# An antibody against a mixed surface on a PIN domain

This site on a PIN domain-containing protein from Planctomycetota posed a problem of mixed chemistry: a binder had to cover hydrophobic side chains without cutting nearby charges off from water and leaving them unpaired. All structures and binding effects described here were predicted by computation, and none was measured.

Target: MLRPNDLLSLDTNVLVHWIRQNATGVQLRDTYRLHERMDRPIYSSIVEGEIRALAKIWKWETAKLESLDDILAELVRVDAGMPEIVRAYAEIYALDKAGGHNTGENDIWISAATKAAGAVLLTCDDDCLWMNPGLLAVEYMPTVKTAP

Starting antibody Fv: VH: QVQLVQSGAEVKKPGASVKVSCKASGYDFTGNAISWVRQAPGQGIEWMGWIKPRIGATNYAQKVQGRVTMTTDRSTSTAYMDLRSLRSDDTAVYYCARIDYEKTKFRLTVNGLDVWGQGTTVTVSS VL: DVVMTQSPLSLPVTLGQPASISCRSSQSLDYSNGDTKLNWFQQRPGQSPRRLIYKAGLRSSGVPDRFSGSGSGTDFTLKISRVEAEDVGFYYCMQYLLTPFTFGGGTKVEIK

In silico complex, binder last:
Amino acid sequence: MLRPNDLLSLDTNVLVHWIRQNATGVQLRDTYRLHERMDRPIYSSIVEGEIRALAKIWKWETAKLESLDDILAELVRVDAGMPEIVRAYAEIYALDKAGGHNTGENDIWISAATKAAGAVLLTCDDDCLWMNPGLLAVEYMPTVKTAP
Amino acid sequence: QVQLVQSGAEVKKPGASVKVSCKASGYDFTGNAISWVRQAPGQGIEWMGWIKPRIGATNYAQKVQGRVTMTTDRSTSTAYMDLRSLRSDDTAVYYCARIDYEKTKFRLTVNGLDVWGQGTTVTVSS
Amino acid sequence: DVVMTQSPLSLPVTLGQPASISCRSSQSLDYSNGDTKLNWFQQRPGQSPRRLIYKAGLRSSGVPDRFSGSGSGTDFTLKISRVEAEDVGFYYCMQYLLTPFTFGGGTKVEIK
């Protein structure tokens, strides 16, 4: 169960929605108070790689890139190569294979960083829900479907 | 070396507003949130809220919600606290204080209020 | 809001003798990372508060080692091993686990 002062680890899709300020992003901000949390949320270097790649694919303009930079500067970047994260990755990977969950490699890395940090993974994607609560805490918020 | 220097004392009438400034030096102003705290004569210390200078995000104590606005000016490394609709019970010394962050292996965690301004006396009387 | 209760309200001490101040919170201040989210402040007459202790037990830079903090959960203590004349003033505990941050009512330390 998510508490107001739990440390959040932000998945890529959360950052995308937050930057776009779309309906999902507004709901994420309002529900989880992303900009008002005392302990700054963390993000994996894998998440940074993903969102910067998407920004190139989607040809984000300078203003949106600056918004991304400002948001990331208010968060804590966690380097995926740290020994504790590598160990968590191996554990989650083995359980993923044993359970046949077919979790993507980047999702396992992101989950490993979350587990190593003792954080709660905030995501709009249900791919990591099988890890909750035994491997790590996962807070899933589905995307908001809104009329045009 | 880290310093917070506040504006001078203010005398106000009920119904007026006051804006207290807090100029930071000796550190990266955008790196730490600034809290505002007040201490009334013969009463305890009351936290009013904080502001994050980089993005302008605020968190206000419920007791002052609706009457307070906290802002920053990054170009001058200055935080401001504007308190409106003043009442006699707003008479207090107002402090800005820096929220202390500690970077650990995976976290940037809060260690409370590490550096305080010298205080600004605000007196509200008819 | 977390209620912080200090005792005693007034603490007259003899120079060179120990002093002990108690603080109690209405809920645990222990955080999931193992930290205890409590500050102690000193406010000398006519001055702004100065942080002495964070995490309930760690001294801030420049704070003399005669000051020590202890405790976890809901019960906390600030000790001054040998009170000096410059230690006169008010002492406050503050929790920073949850907003709003809340302070104890204060303890006046004075030389008798």
């Amino acid at each position: 169960m998510l508490r107001p002062n739990d440390l959040l680890s932000l998945d890529t899709n959360v950052l995308v929605h937050w930057i776009r300020q779309n309906a999902t992003g507004v709901q994420l901000r309002d529900t989880y108070r992303l900009h008002e949390r005392m302990d700054r949320p963390i993000y994996s270097s894998i998440v940074e790689g993903e969102i910067r790649a998407l920004a190139k694919i989607w040809k984000w303009e300078t203003a949106k890139l600056e918004s991304l930079d400002d948001i990331l500067a208010e968060l804590v970047r966690v380097d995926a190569g740290m020994p504790e994260i590598v160990r968590a990755y191996a554990e989650i990977y083995a359980l993923d294979k044993a359970g046949g969950h077919n979790t993507g490699e980047n999702d396992i890395w992101i989950s490993a960083a979350t587990k190593a940090a003792g954080a709660v993974l905030l995501t709009c994607d249900d791919d990591c829900l099988w890890m909750n609560p035994g491997l790590l805490a996962v807070e899933y918020m589905p995307t908001v479907k809104t009329a045009p | 070396q880290v310093q917070l220097v506040q504006s001078g004392a203010e005398v106000k009438k009920p119904g007026a507003s006051v804006k207290v400034s807090c100029k930071a030096s000796g550190y990266d102003f955008t790196g730490n949130a600034i809290s505002w705290v007040r201490q009334a004569p013969g009463q305890g210390i009351e936290w009013m809220g904080w502001i994050k200078p980089r993005i302008g995000a605020t968190n206000y104590a419920q007791k002052v919600q609706g009457r307070v606005t906290m802002t920053t000016d990054r170009s001058t490394s200055t935080a401001y606290m504007d308190l409106r609709s003043l009442r006699s019970d707003d008479t207090a010394v107002y402090y800005c204080a820096r929220i202390d962050y500690e970077k650990t292996k995976f976290r940037l965690t809060v260690n409370g209020l590490d550096v305080w301004g010298q205080g600004t006396t605000v007196t509200v009387s008819s | 809001d977390v209620v912080m209760t200090q005792s005693p309200l007034s603490l007259p001490v003899t120079l060179g003798q120990p002093a002990s101040i108690s603080c109690r919170s209405s809920q645990s201040l222990d955080y999931s990372n193992g930290d205890t989210k409590l500050n102690w402040f000193q406010q000398r007459p006519g001055q702004s508060p100065r942080r002495l202790i964070y995490k309930a037990g760690l001294r801030s830079s420049g704070v003399p080692d005669r000051f020590s903090g202890s405790g976890s959960g809901t019960d906390f203590t600030l000790k001054i091993s040998r009170v000096e004349a410059e230690d006169v003033g008010f002492y406050y505990c503050m929790q920073y686990l949850l907003t709003p941050f809340t302070f104890g009512g204060g303890t006046k330390v004075e030389i008798k």

Numbering runs sequentially along each chain. H: and L: mark the antibody's heavy and light chains, and unprefixed residues belong to the target. Each mutant was built from and compared with the reference, the best design so far.

## CDR-H2 and the surrounding loops

The first mutant combined H:isoleucine 55 to leucine, H:lysine 103 to methionine, H:lysine 105 to glycine and L:leucine 98 to glutamine. Predicted binding was essentially unchanged, so the start remained the reference. H:Leu55 reached beyond Glu74 to Asp70 and Ile71, and H:Met103 found Val76, perhaps offsetting the loss of H:Lys105's salt bridge to Glu84.

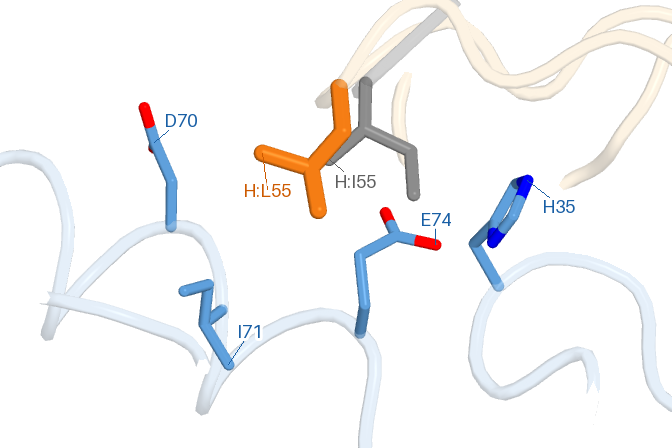
H:isoleucine 55 to leucine near Asp70, Ile71 and Glu74, with the old side chain gray, the new one orange and target residues blue. The close-ups each come from a single predicted structure, whose polar contacts are dashed; the text goes by what most predictions agree on, which may be fewer bonds.

H:lysine 52 to tyrosine, H:isoleucine 55 to lysine, L:tyrosine 31 to arginine and L:phenylalanine 101 to tryptophan gave a far poorer predicted binder. H:Lys55 paired with Asp70 and L:Arg31 with Asp39, but the old hydrogen bonds to the His35 and Asn5 backbones vanished. H:Arg107 also lost Asp39, so one salt bridge may merely have displaced another.

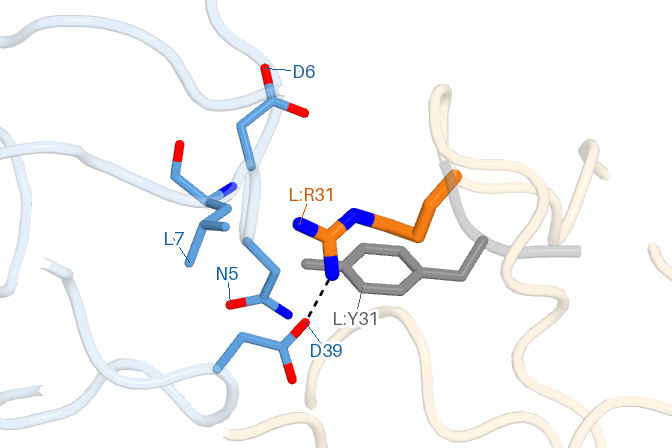
L:tyrosine 31 to arginine beside Asn5 and Asp39.

With H:tryptophan 50 to leucine, H:alanine 57 to serine, H:phenylalanine 106 to isoleucine and L:leucine 98 to serine, the modelled interface deteriorated sharply. H:Leu50 touched Met38 instead of Glu36, while H:Ile106 kept Met82, Ala116 and Ala117 but lost Val78, Glu84 and Ile85. Shrinking both aromatics plausibly cost more than H:Ser57's new hydrogen bond to His35 repaid.

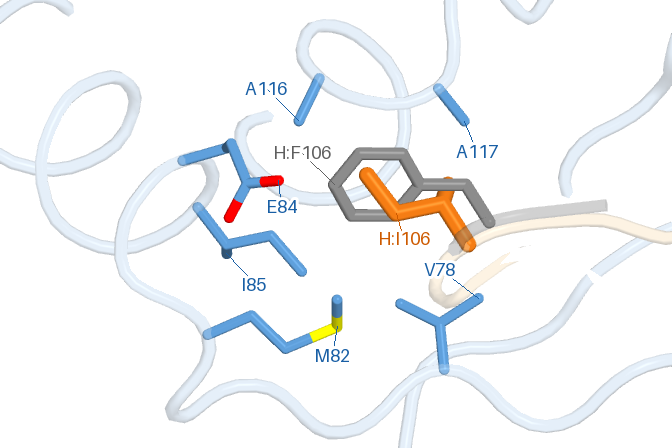
H:phenylalanine 106 to isoleucine among Val78, Met82, Ile85 and Ala117.

## CDR-H3 and the margins of the site

The predicted effect of H:leucine 108 to isoleucine with H:valine 110 to phenylalanine was neutral. Position 108 still lay against Arg40 and Val76, and position 110 against Met38. These hydrophobic exchanges altered shape without finding new partners.

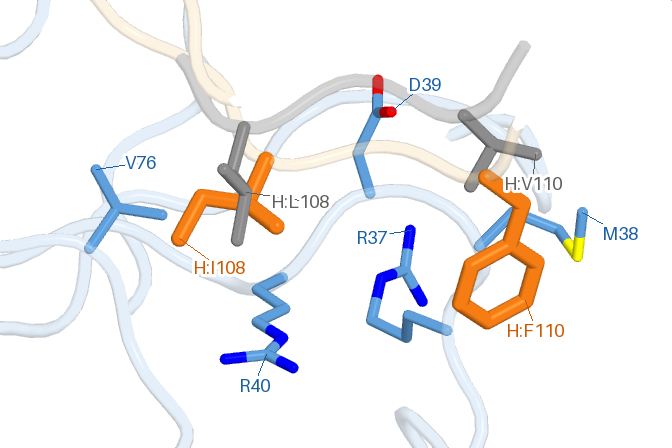
H:leucine 108 to isoleucine and H:valine 110 to phenylalanine near Met38, Arg40 and Val76.

Predicted binding was weaker after H:arginine 54 to serine, H:threonine 58 to serine, H:tyrosine 101 to phenylalanine and H:threonine 109 to leucine. Short, neutral H:Ser54 reduced a salt bridge with Glu74 to a hydrogen bond and no longer reached Ala73, a likely cost on this acidic helix. H:Phe101 retained Arg40, while H:Leu109 lost a faint contact with Asp39.

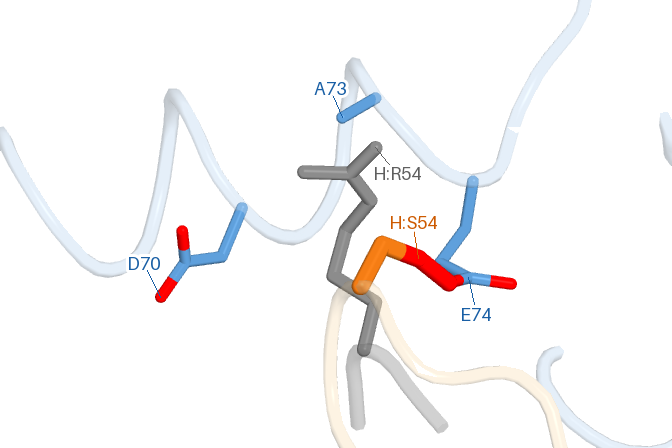
H:arginine 54 to serine facing Asp70, Ala73 and Glu74.

Next came H:tyrosine 101 to arginine, H:phenylalanine 106 to tyrosine, H:leucine 108 to asparagine and H:valine 110 to isoleucine. The predicted effect was positive, and this mutant became the reference. H:Arg101 hydrogen-bonded to the Met38 backbone, despite lying near positively charged Arg40. H:Asn108 gave up Val76 but paired its backbone with Arg40's, H:Tyr106 hydrogen-bonded to Glu84, and H:Ile110 kept Met38. Together, the new bonds may have anchored CDR-H3 more firmly.

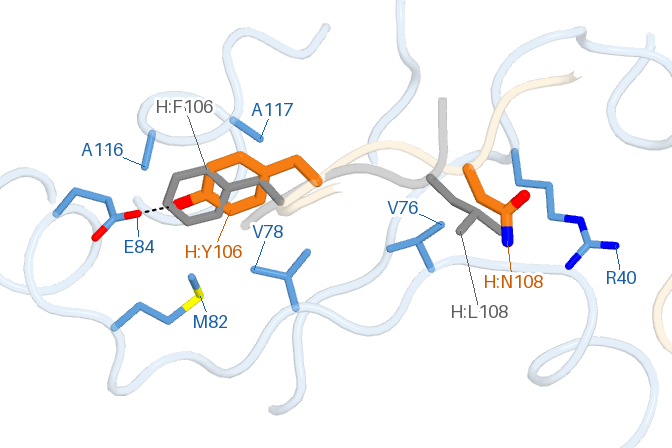
H:phenylalanine 106 to tyrosine and H:leucine 108 to asparagine near Arg40, Val76 and Glu84.

H:glycine 31 to valine, H:tryptophan 50 to glycine, H:isoleucine 55 to asparagine and H:tyrosine 106 to isoleucine were together expected to hurt badly. The antibody shifted, losing position 31's backbone bond to Arg40, position 50's contact with Glu36 and position 106's hold on Glu84 and Ala116. H:Asn55 only grazed the target. Positions 50 and 106 had again changed together, so their effects remained inseparable.

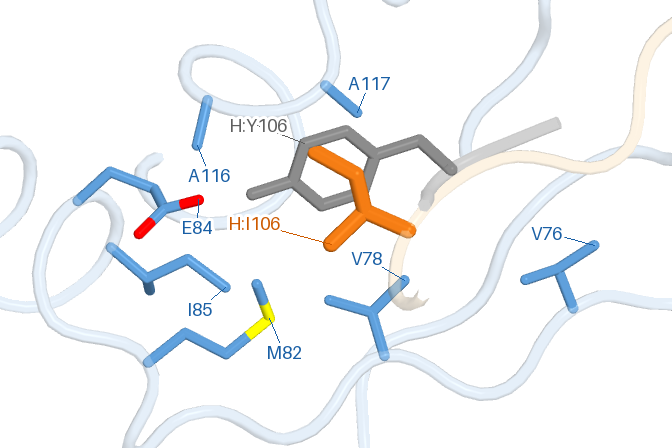
H:tyrosine 106 to isoleucine near Val78, Met82, Glu84 and Ala116.

H:threonine 30 to aspartate with L:tyrosine 31 to histidine left predicted binding about level. Position 30 remained at the fringe of Glu74. L:His31 lost Met38 and the Asn5 backbone bond, yet still touched Asn5 and hydrogen-bonded to Asp39, suggesting that a smaller polar ring could serve.

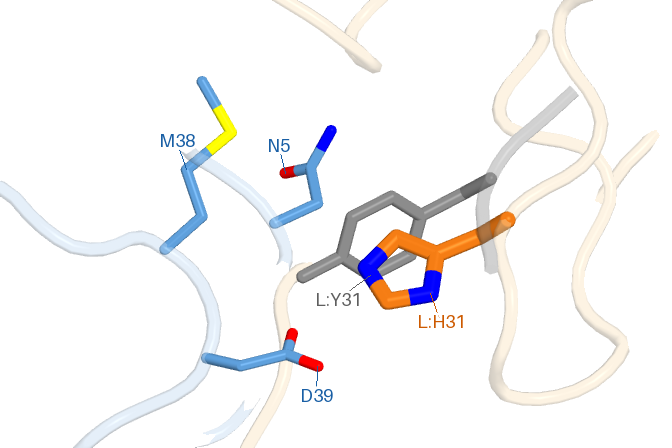
L:tyrosine 31 to histidine beside Asn5, Met38 and Asp39.

The predicted effect of H:arginine 101 to lysine with H:arginine 107 to tyrosine was strongly negative. H:Arg101 had bonded to the Met38 backbone, and H:Arg107 had touched Leu7 and paired with Asp39. The mutant could not be placed reliably on the target, so there were no new contacts to explain the result.

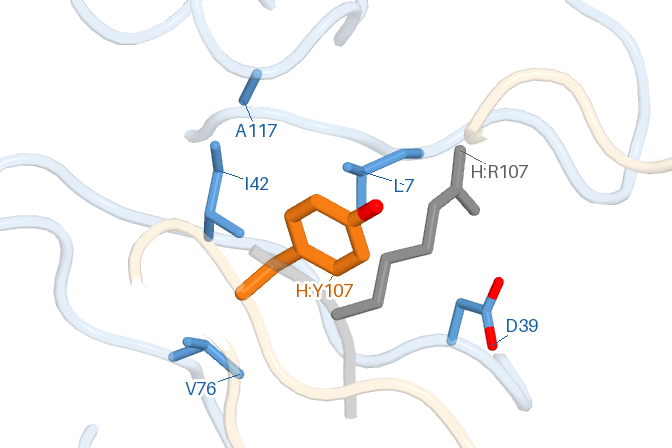
H:arginine 107 to tyrosine near Leu7 and Asp39.

The modelled interface improved with H:tyrosine 106 to phenylalanine, H:asparagine 108 to aspartate, L:tyrosine 96 to proline and L:leucine 97 to isoleucine, and this combination was carried forward. H:Asp108 kept the backbone pairing with Arg40 and added a salt bridge, plausibly easing the crowding of positive charge near H:Arg101. H:Ile110 gained a backbone bond with Met38. H:Phe106 gave up the Glu84 hydrogen bond, and both light-chain positions stayed peripheral.

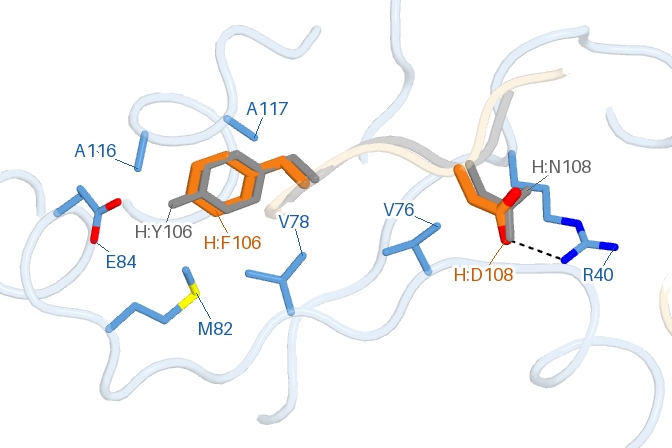
H:tyrosine 106 to phenylalanine and H:asparagine 108 to aspartate near Arg40, Met82 and Glu84.

## The Glu36 edge and the Met82 patch

H:glycine 31 to tyrosine, H:asparagine 59 to tryptophan, H:phenylalanine 106 to tyrosine and H:isoleucine 110 to leucine made no appreciable predicted difference. Backbone bonds from positions 31 and 110 survived. H:Tyr106 regained the Glu84 hydrogen bond, while H:Trp59 traded one with Glu36 for simple contact, possibly an even exchange.

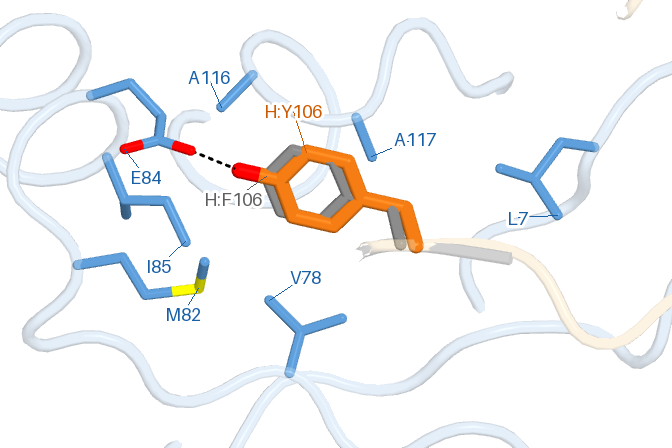
H:phenylalanine 106 to tyrosine among Val78, Met82 and Glu84.

A comparable predicted binder came from H:alanine 57 to valine, H:asparagine 59 to leucine, H:phenylalanine 106 to glutamine and L:tyrosine 31 to valine. H:Gln106 lost Ala116 but kept Val78, Met82 and Ala117, so a ring appeared dispensable here. L:Val31 exchanged Asn5 and Asp39 for Met38, and H:Leu59 merely touched Glu36. The contacts did not explain why the lost hydrogen bonds cost so little.

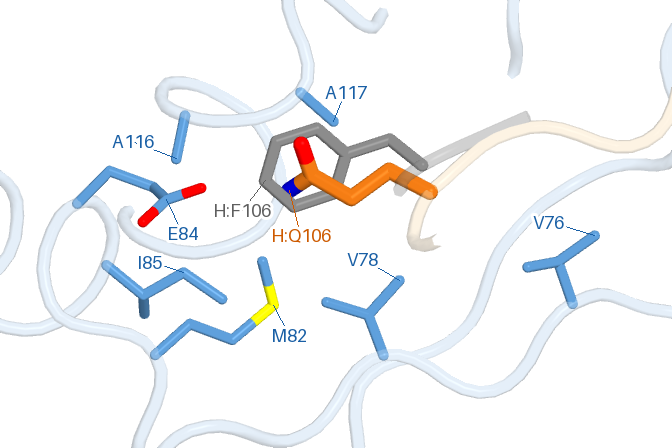
H:phenylalanine 106 to glutamine near Val78, Met82 and Ala117.

Predicted binding was stronger with H:isoleucine 55 to leucine and H:asparagine 59 to proline, which gave a new reference. H:Leu55 kept His35 and Glu74 while trading acidic Asp70 for Ile71, a more natural hydrophobic partner. H:Pro59 rested against Glu36 without the former hydrogen bond and may have stiffened the backbone. Neither mutation was tested alone.

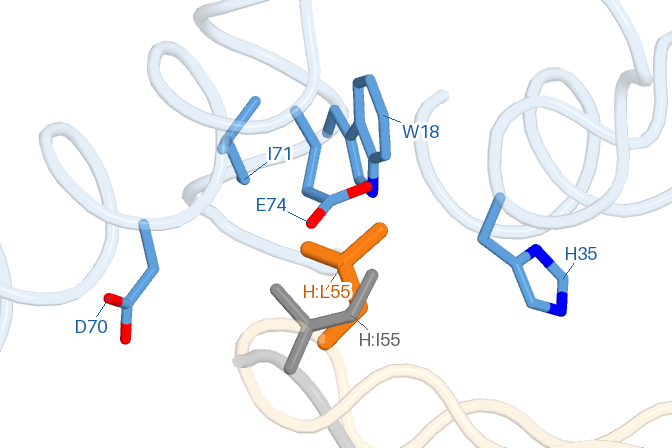
H:isoleucine 55 to leucine among His35, Asp70, Ile71 and Glu74.

## Around Arg40 and Glu74

H:isoleucine 99 to valine, H:lysine 105 to glycine, H:aspartate 108 to alanine and L:tyrosine 31 to phenylalanine had a negative predicted effect. H:Ala108 preserved the backbone bond to Arg40 but not the salt bridge, H:Gly105 abandoned Met82 and Glu84, and L:Phe31 lacked the hydroxyl for Asp39. Since similar losses at H:105 and L:31 had been tolerated earlier, suspicion fell on the missing aspartate.

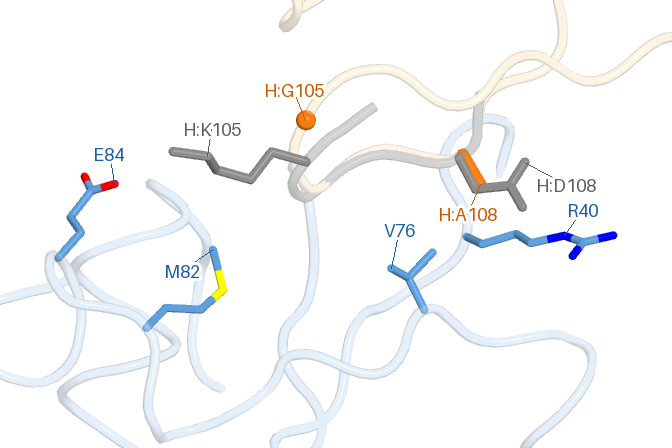
H:aspartate 108 to alanine and H:lysine 105 to glycine near Arg40, Met82 and Glu84.

A related mutant, with H:arginine 101 to tyrosine, H:lysine 105 to glycine, H:aspartate 108 to leucine and L:tyrosine 31 to phenylalanine, was a poorer predicted binder. H:Leu108 recovered Val76 but could not neutralize Arg40, and H:Tyr101 lost the Met38 backbone bond. Extra hydrophobic contact apparently failed to compensate for the missing polar links, including those to Glu84 and Asp39.

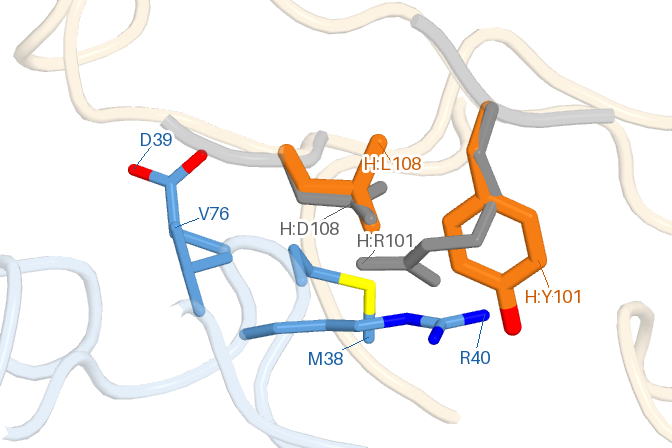
H:aspartate 108 to leucine and H:arginine 101 to tyrosine near Met38, Arg40 and Val76.

With H:arginine 54 to tyrosine, H:isoleucine 110 to arginine, L:tyrosine 31 to asparagine and L:isoleucine 97 to valine, the modelled interface deteriorated. H:Tyr54 lost the Asp70 salt bridge, and L:Asn31 left Asp39. H:Arg110 paired with Glu74, but H:Lys52 lost that partner, and the added positive charge probably sat uncomfortably close to Arg40.

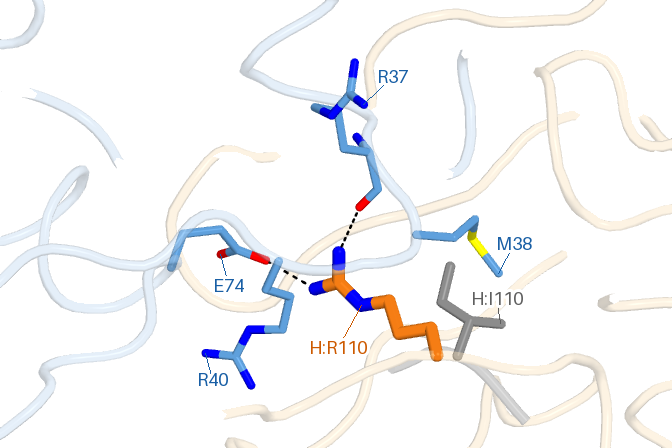
H:isoleucine 110 to arginine among Met38, Arg40 and Glu74.

## The whole interface

The best design was the mutant that introduced H:Pro59, a far better predicted binder than the start, with a confidently modelled interface. It also carried H:Leu55, H:Arg101, H:Asp108, H:Ile110, L:Pro96 and L:Ile97.

Final design: VH: QVQLVQSGAEVKKPGASVKVSCKASGYDFTGNAISWVRQAPGQGIEWMGWIKPRLGATPYAQKVQGRVTMTTDRSTSTAYMDLRSLRSDDTAVYYCARIDREKTKFRDTINGLDVWGQGTTVTVSS VL: DVVMTQSPLSLPVTLGQPASISCRSSQSLDYSNGDTKLNWFQQRPGQSPRRLIYKAGLRSSGVPDRFSGSGSGTDFTLKISRVEAEDVGFYYCMQPILTPFTFGGGTKVEIK

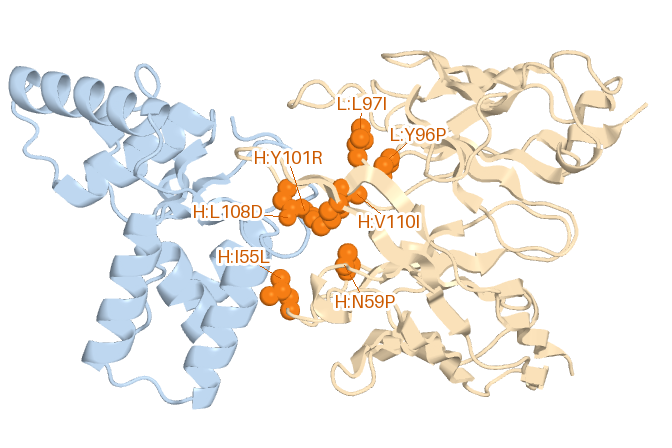
The final complex, with the target pale blue, the binder pale orange and side chains differing from the start as orange spheres.

Although mutations always came in groups, the predictions favored close chemical matching along Met38, Asp39 and Arg40: arginine at H:101 and H:107, aspartate at H:108 and a hydrophobic side chain at H:110, supported by backbone hydrogen bonds. Around Asp70, Ile71 and Glu74, they favored positive charges at H:52 and H:54 beside leucine at H:55. Tryptophan at H:50 covered Glu36 and Met38, with proline at H:59 alongside. The Met82 patch accepted phenylalanine, tyrosine or glutamine at H:106, while L:31 tolerated tyrosine, histidine or valine.

The predictions argued against shrinking H:Trp50 while placing isoleucine at H:106, replacing both CDR-H3 arginines, removing the charge at H:54 or H:108, and adding basic residues that competed for acids already paired.